Substitutions in a minibinder against the aspartate carbamoyltransferase regulatory chain

The target was the aspartate carbamoyltransferase regulatory chain of Pyrococcus furiosus.

Target sequence: MAELKVSAIKEGTVIDHIPAGKGLKVIQILGLGELKNGGAVLLAMNVPSKKLGRKDIVKVEGKFLSEEEVNKIALVAPTATVNIIREYKVVEKFKVEIPDVIEGILKCGNPNCITHYEYVTPKFYVISKEPLKVRCHYCERTMEEEEILANL

Starting binder: GDDFEEIQNILYLVLLVFFRDVSELGKDNEEVIEKQEDFYLELDDILDDDDFDEEDIQEFKEVFEEYYDFFEEEGILSDEVKEKFEEVLEFFN

Modelled complex:
Amino acid sequence: MAELKVSAIKEGTVIDHIPAGKGLKVIQILGLGELKNGGAVLLAMNVPSKKLGRKDIVKVEGKFLSEEEVNKIALVAPTATVNIIREYKVVEKFKVEIPDVIEGILKCGNPNCITHYEYVTPKFYVISKEPLKVRCHYCERTMEEEEILANL
Amino acid sequence: GDDFEEIQNILYLVLLVFFRDVSELGKDNEEVIEKQEDFYLELDDILDDDDFDEEDIQEFKEVFEEYYDFFEEEGILSDEVKEKFEEVLEFFN
């Protein structure tokens, strides 16, 4: 007899309030599809949410997020809540926020941008959060949500 | 005015403190651990409402009562923890 294992995590991160359909993208941008961290990754898709109507939830065993990773999540899922779990307890909770300036986590979609040919860190200014729009510091290309998500 | 934002803030505090305190009671029971996290996420989702109102308060109460009933059925409530649960439930009277 095999009983399905309970999905609670002892140590790690629960990312809640992800817009329904974006959970796989969150997993992708965190590099969790490569099985390198050794801990379980759980995705609950299209579950009820009071505020969102429907949401995704990602649970990552044994992983705590860097500032860069939180900023990537904010670009994909600006409604997300991060819960830090230690000893099965929520010890910290915060909402992600889209930063005004994005450095080092987003590639420029202009193939002629100097950031593809020189050792400079890509840099973008957020010019709108809803709809999401950014402008490259170097070539001034404006990138909208679809292009932003494709270049994380 | 309405006291709903104040009640919302109080319930956030209750949720955090309560789950921290109660988590020790079920730490060796895998089913309790999973249910605890699920109840936390469900209750937190109810509180994460820009237009928090009386319907949200009632929904929170109902889910919180389900959680109390679950722990009581599992036989893991000490008298001290029962008192804490009952103090929270009386908030809704």

All structures and binding changes here came from computational prediction, not from measurement.

Mutant 1 combined E37Q and D44V in the binder's second helix with D50Y in the following loop. The starting design had no reliable pose, so the old residues had no assignable contacts. Given these substitutions, the binder was predicted to bind worse. Its placement remained uncertain, leaving no structural explanation, and the start stayed the working design.

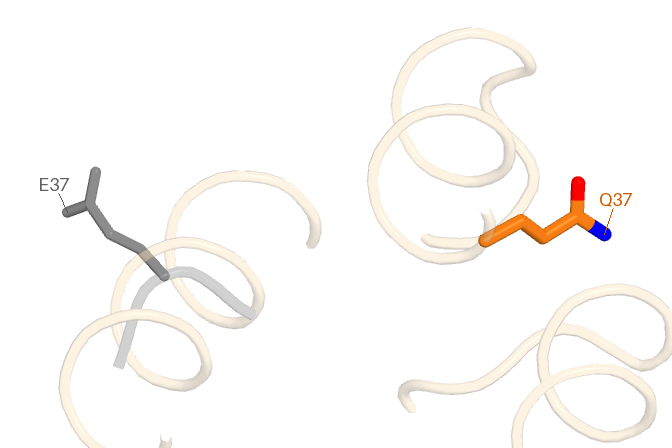
E37Q, with the old binder overlaid on the new pose and no target residue near enough to draw (close-ups show old side chains gray, new ones orange and target residues blue). The close-ups each come from a single predicted structure, whose polar contacts are dashed; the text follows the consensus of the predictions, so the two can differ.

Mutant 2 made I33L and L41F in helix 2, again without known contacts to start from. Predicted affinity improved, and this became the working design. A credible pose emerged, with L33 against target Y88 and F41 against target V14 and N83. The two may have supplied hydrophobic anchors, though neither was tested alone.

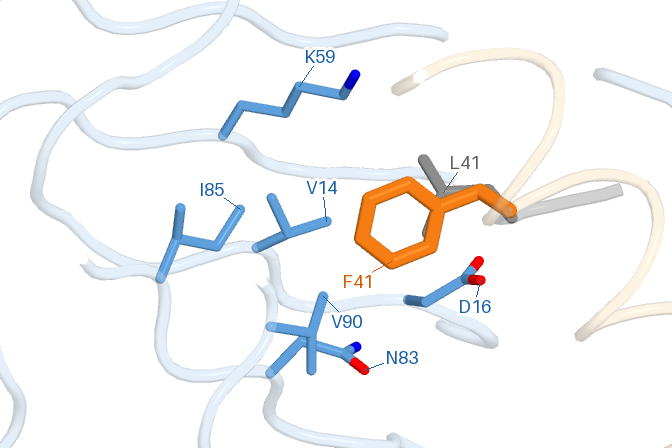
L41F near target V14, N83, I85 and V90.

Mutant 3 carried D48T and D50Q. D48, at the end of helix 2, had packed against and hydrogen-bonded to target H17 and formed a salt bridge with target K95, while D50 paired with target K51. Engineered into the working design, the pair greatly loosened modelled binding. No dependable pose remained, probably because two negative charges had been removed from beside the target's lysines.

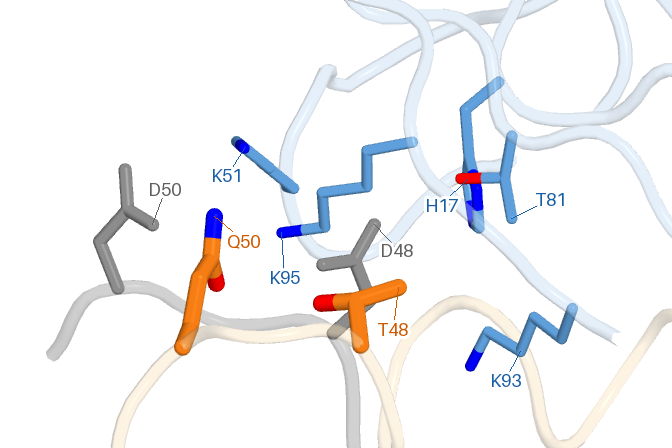
D48T and D50Q overlaid on the earlier pose, near target H17, K51 and K95.

Mutant 4 introduced Y40W in helix 2 and E59R in helix 3. Y40 had rested on target V90, and E59 had formed a salt bridge with target K50. The mutant's computed interaction was weaker than the working design's. W40 still reached V90, but R59 found no stable partner and the neighboring salt bridges rearranged. Placing a positive charge near a lysine was a plausible cause.

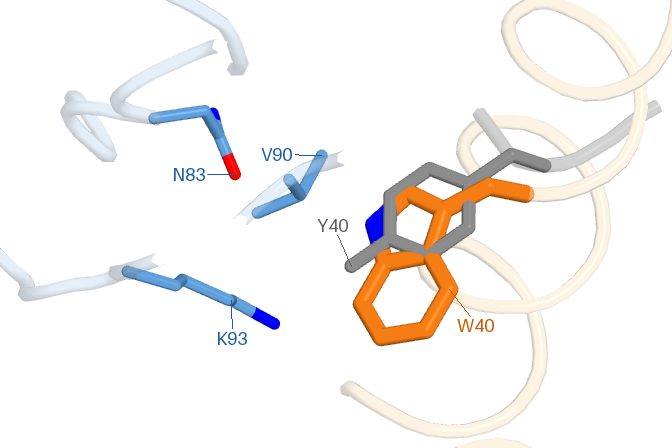
Y40W beside target N83, V90 and K93.

Mutant 5 paired L16Y in helix 1 with Y40M. L16 had grazed target V90, the residue that Y40 lay against. With both in place, the binder was expected to bind far worse. It could no longer be positioned reliably, so any crowding by Y16 could not be distinguished from loss of the ring at 40.

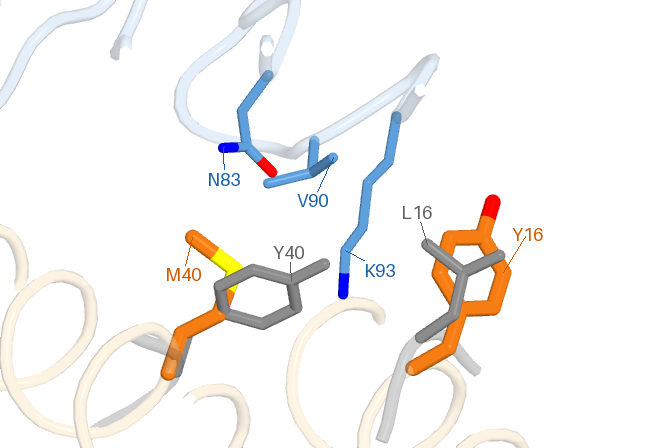
Y40M and L16Y near target N83, V90 and K93.

Mutant 6 made L16M and D48E, altering the slight contact with target V90 and the acid that engaged target H17 and K95. The modelled interaction was reinforced, and both substitutions were kept. M16 had no lasting contact. E48 lost the hydrogen bond to H17 but still packed there, and it bridged both target K93 and K95, a reach that its extra methylene probably allowed. Binder D49 and E59 also gained packing against target K50.

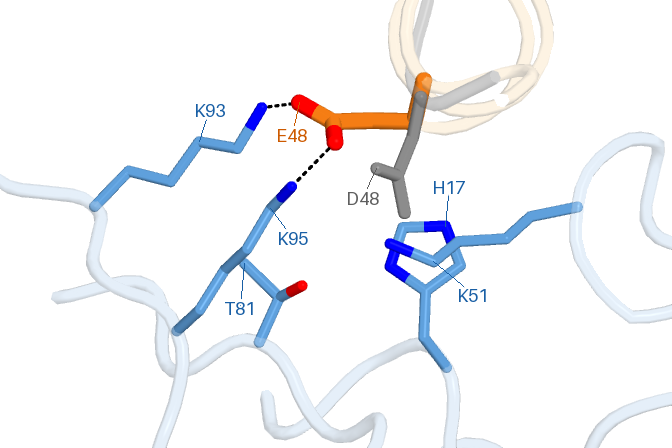
D48E among target H17, K93 and K95.

Mutant 7 combined E30L and E34S in helix 2 with E59W. E30 had hydrogen-bonded to target S7, E34 had brushed the target's K5 to A8 stretch, and E59 had paired with target K50. Given these changes, the binder would likely bind far worse, the model indicated. No trustworthy pose survived. Removing three acids may have cost attraction to this lysine-rich surface.

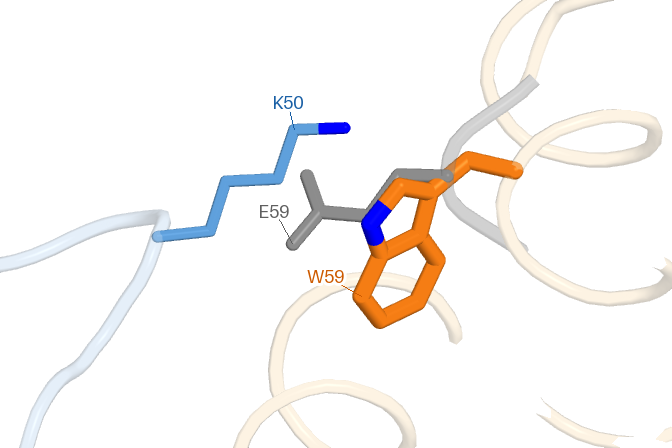
E59W next to target K50.

Mutant 8 carried E48D, the loop substitution D49R, and E59I. E48 had touched target H17 and bridged target K93 and K95, while D49 and E59 lay against target K50, the latter with a salt bridge. Predicted affinity was compromised. D48 kept K95 but traded K93 for target K51. R49 hydrogen-bonded to the K50 backbone, and I59 packed on that lysine without pairing with its charge, suggesting that contact alone was a poor replacement for complementary charge.

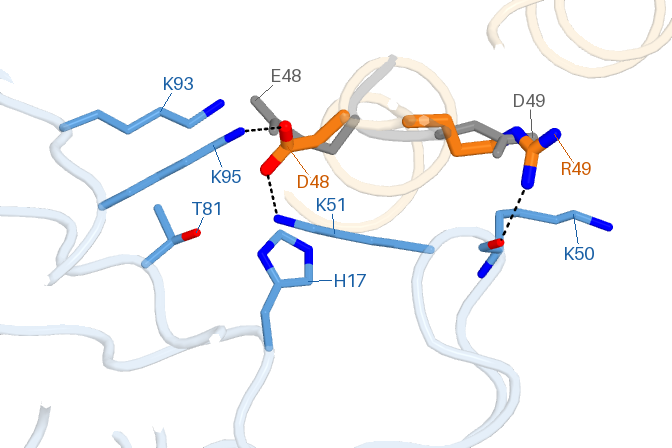
E48D and D49R near target H17, K50, K51, K93 and K95.

Mutant 9 introduced F41M and E48W. F41 had covered target V14, N83 and I85, and E48 had sat by target H17, K93 and K95. In the prediction, these substitutions loosened binding severely. The pose became uncertain. Methionine lacks a flat ring and tryptophan cannot form salt bridges, so either could have been responsible.

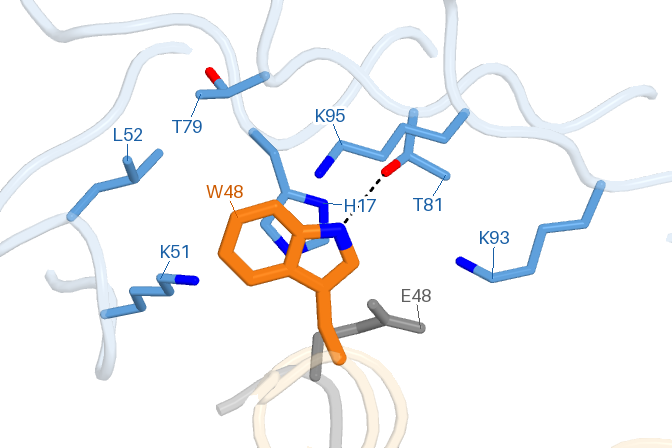
E48W with target H17, K51, K93 and K95.

Mutant 10 made R20Q in helix 1, together with E34D and E37Q. R20 had no stable contact, and E34 only skimmed target K5 to A8. E37 had packed on target A8, hydrogen-bonded to the target I9 backbone and formed a salt bridge with target K59. The computed interaction was stronger than the working design's, and all three were adopted. Q20 grazed target K89, while D34 met target S7 and hydrogen-bonded to the A8 backbone. Q37 held A8 and I9, hydrogen-bonded to K59 and added a bond to the target Y88 backbone, plausibly because an amide can donate as well as accept. Binder E66 gained a bond to the target M1 backbone, and E30 lost its bond to S7. E37Q had also been in the unsuccessful mutant 1, so its context evidently mattered.

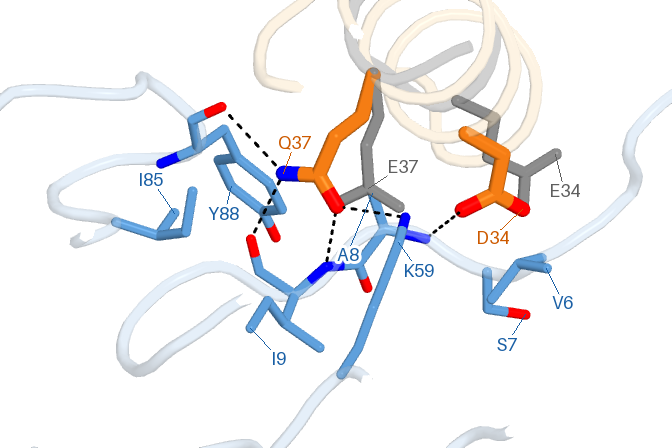
E37Q and E34D near target S7, A8, I9, K59 and Y88.

Mutant 11 paired D50L with E66D in helix 3. D50 had formed a salt bridge with target K51, and E66 had bonded to the target M1 backbone. With these in place, the binder was expected to bind much more weakly. No reliable pose was found. As in mutant 3, losing the charge at 50 was a suspect, though it was not isolated.

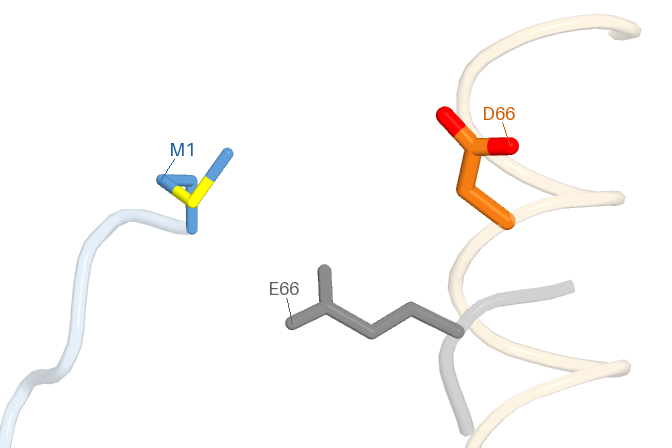
E66D overlaid on the earlier pose, beside target M1.

Mutant 12 carried Q37S and E66Y. Q37 had linked target A8, I9, K59 and Y88, and E66 had reached target M1. The predicted interaction was undermined. S37 retained A8 and K59 but lost both backbone hydrogen bonds, presumably being too short. Y66 only brushed target E3, and the salt bridge from binder D50 to target K51 disappeared.

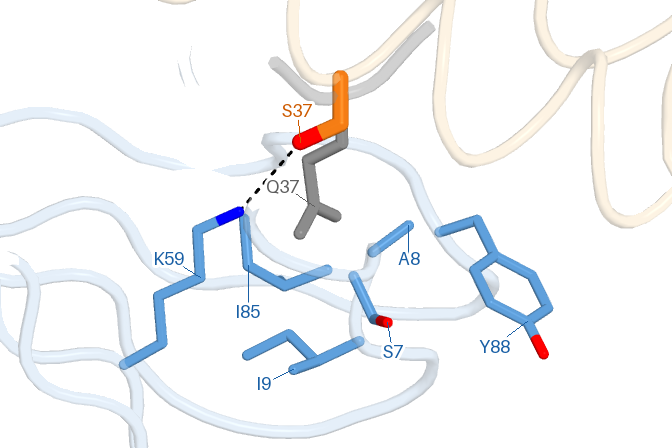
Q37S near target A8, I9, K59 and Y88.

Mutant 13 introduced Q20Y and S23W in helix 1, where Q20 had grazed target K89 and S23 had packed against it. Given these aromatics, the binder was predicted to bind about the same, and they were not kept. Both reproduced the old contacts, so extra bulk seemed to offer little here. Binder E66 lost its bond to target M1, hinting that this bond was dispensable.

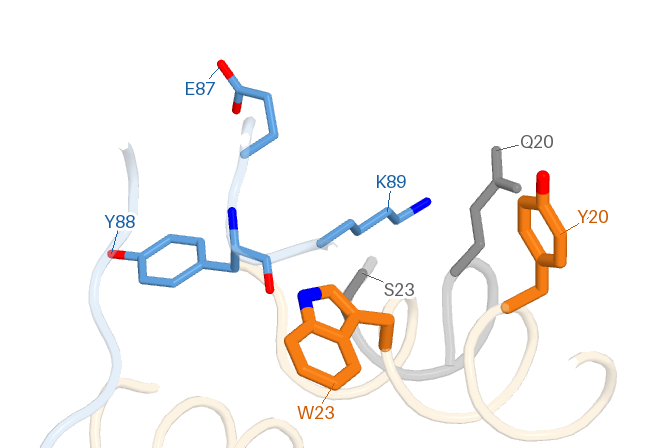
S23W and Q20Y beside target E87, Y88 and K89.

Mutant 14 combined D45N in helix 2 with D49G and E66K. D45 had hydrogen-bonded to target H17, S49 and the K50 backbone, and formed a salt bridge with target K55. D49 had paired with target K50, and E66 had bonded to target M1. Predicted affinity was badly compromised. N45 kept only the backbone bond, G49 and K66 made glancing contacts, and binder E48 and D50 each lost a salt bridge. Stripping negative charge probably unravelled this polar network.

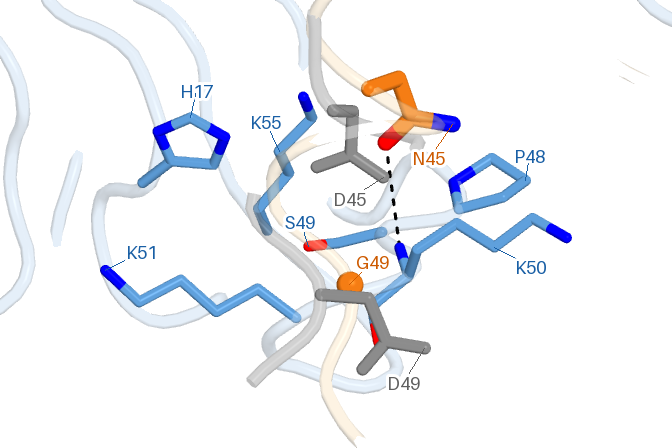
D45N and D49G near target H17, S49, K50, K51 and K55.

Mutant 15 made Y12D in helix 1 and E42V in helix 2. Y12 had lightly touched target K93, and E42 had no consistent partner. Engineered into the working design, they loosened modelled binding. D12 made no steady contact, while V42 packed on target A2. Binder D38 moved close to the like-charged target E3, and the salt bridges from binder E48 to target K93 and binder D50 to target K51 were lost. These indirect changes may have outweighed the new packing.

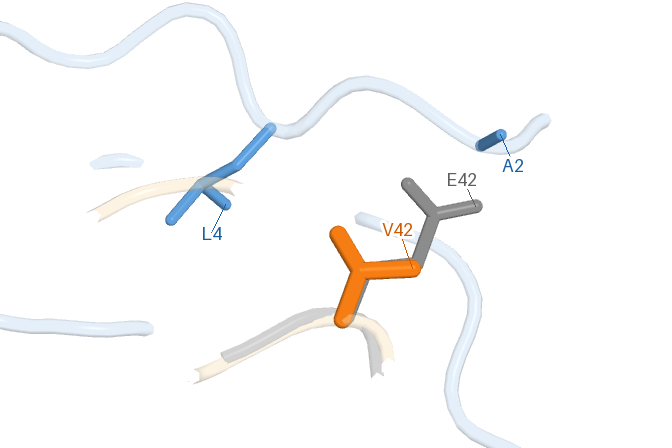
E42V next to target A2 and L4.

Mutant 16 exchanged acid lengths with D45E and E48D. D45 had engaged target H17, S49, K50 and K55, and E48 had engaged target H17, K93 and K95. The computed interaction was far weaker than the working design's. E45 kept its hydrogen bonds and salt bridge but approached the negatively charged target D16. D48 lost H17 and again traded K93 for target K51. Net charge was unchanged, which pointed to side-chain reach as the problem.

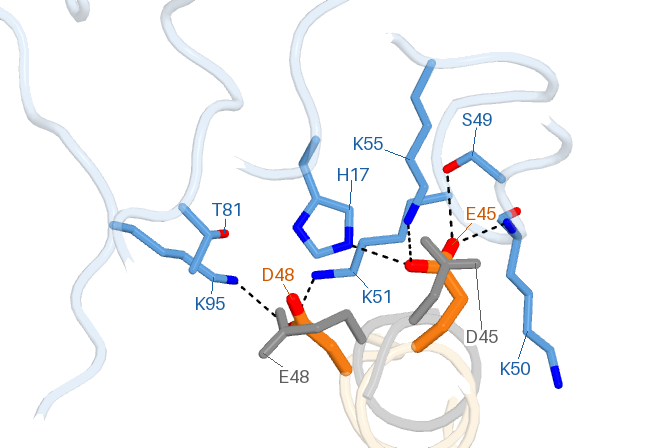
D45E and E48D among target H17, S49, K51, K55 and K95.

Mutant 17 carried F19S and E24S in helix 1. F19 had just brushed target K89, and E24 had no stable contact. With both in place, the binder plausibly bound better, according to the model, and they were retained. S19 made no lasting contact and S24 grazed K89. Elsewhere, binder K35 gained a salt bridge with target E3, and E66 lost its bond to target M1. The serines' own contacts did not explain the gain.

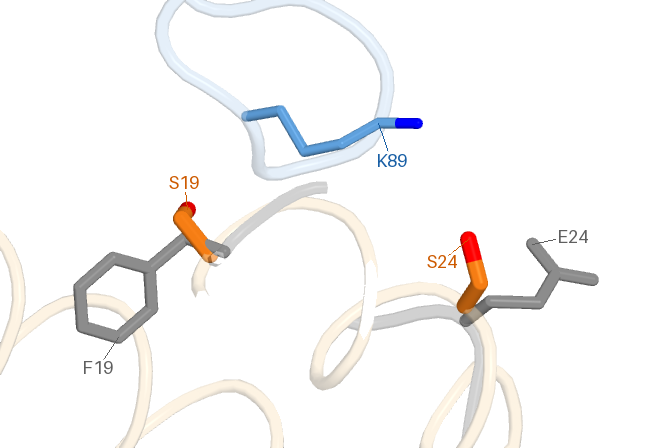
F19S and E24S near target K89.

Mutant 17 was the best design overall, with a confidently modelled interface and far better predicted binding than the start. It carried L16M, F19S, R20Q, E24S, I33L, E34D, E37Q, L41F and D48E.

Final binder: GDDFEEIQNILYLVLMVFSQDVSSLGKDNEEVLDKQQDFYFELDDILEDDDFDEEDIQEFKEVFEEYYDFFEEEGILSDEVKEKFEEVLEFFN

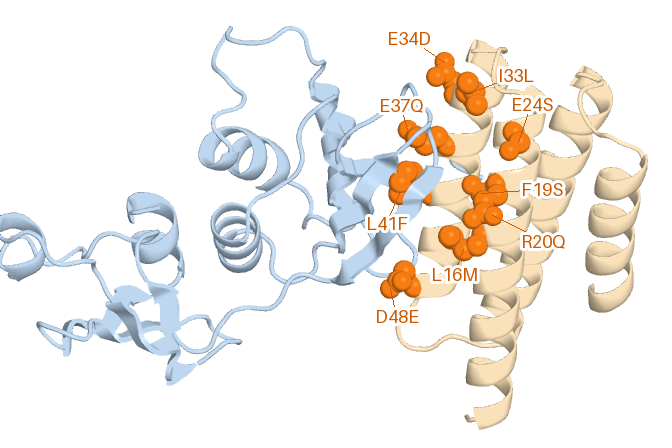
The final complex, with the target pale blue, the binder pale orange and side chains that differ from the start as orange spheres.

The predictions favored an interface carried by the binder's second helix, although substitutions always came in groups and individual roles remain inferences. Nonpolar contact came from leucine at 33 against target Y88, tyrosine at 40 against target V90, and phenylalanine at 41 against target V14, N83 and V90. Aspartates at 34 and 38 and glutamine at 37 supplied hydrogen bonds to the target backbone at V6, A8, I9 and Y88.

Around the target's lysines, the predictions favored acids of the appropriate length: aspartate at 45 for K55 and the nearby H17 and S49, the longer glutamate at 48 for K93 and K95, and acids at 49, 50 and 59 for K50 and K51. Mutants that neutralized or reversed these charges, swapped the lengths at 45 and 48, shortened 37, or put methionine at 40 or 41 all fared worse in the model, making those changes the ones to avoid. Added aromatic bulk facing target K89 brought no predicted benefit.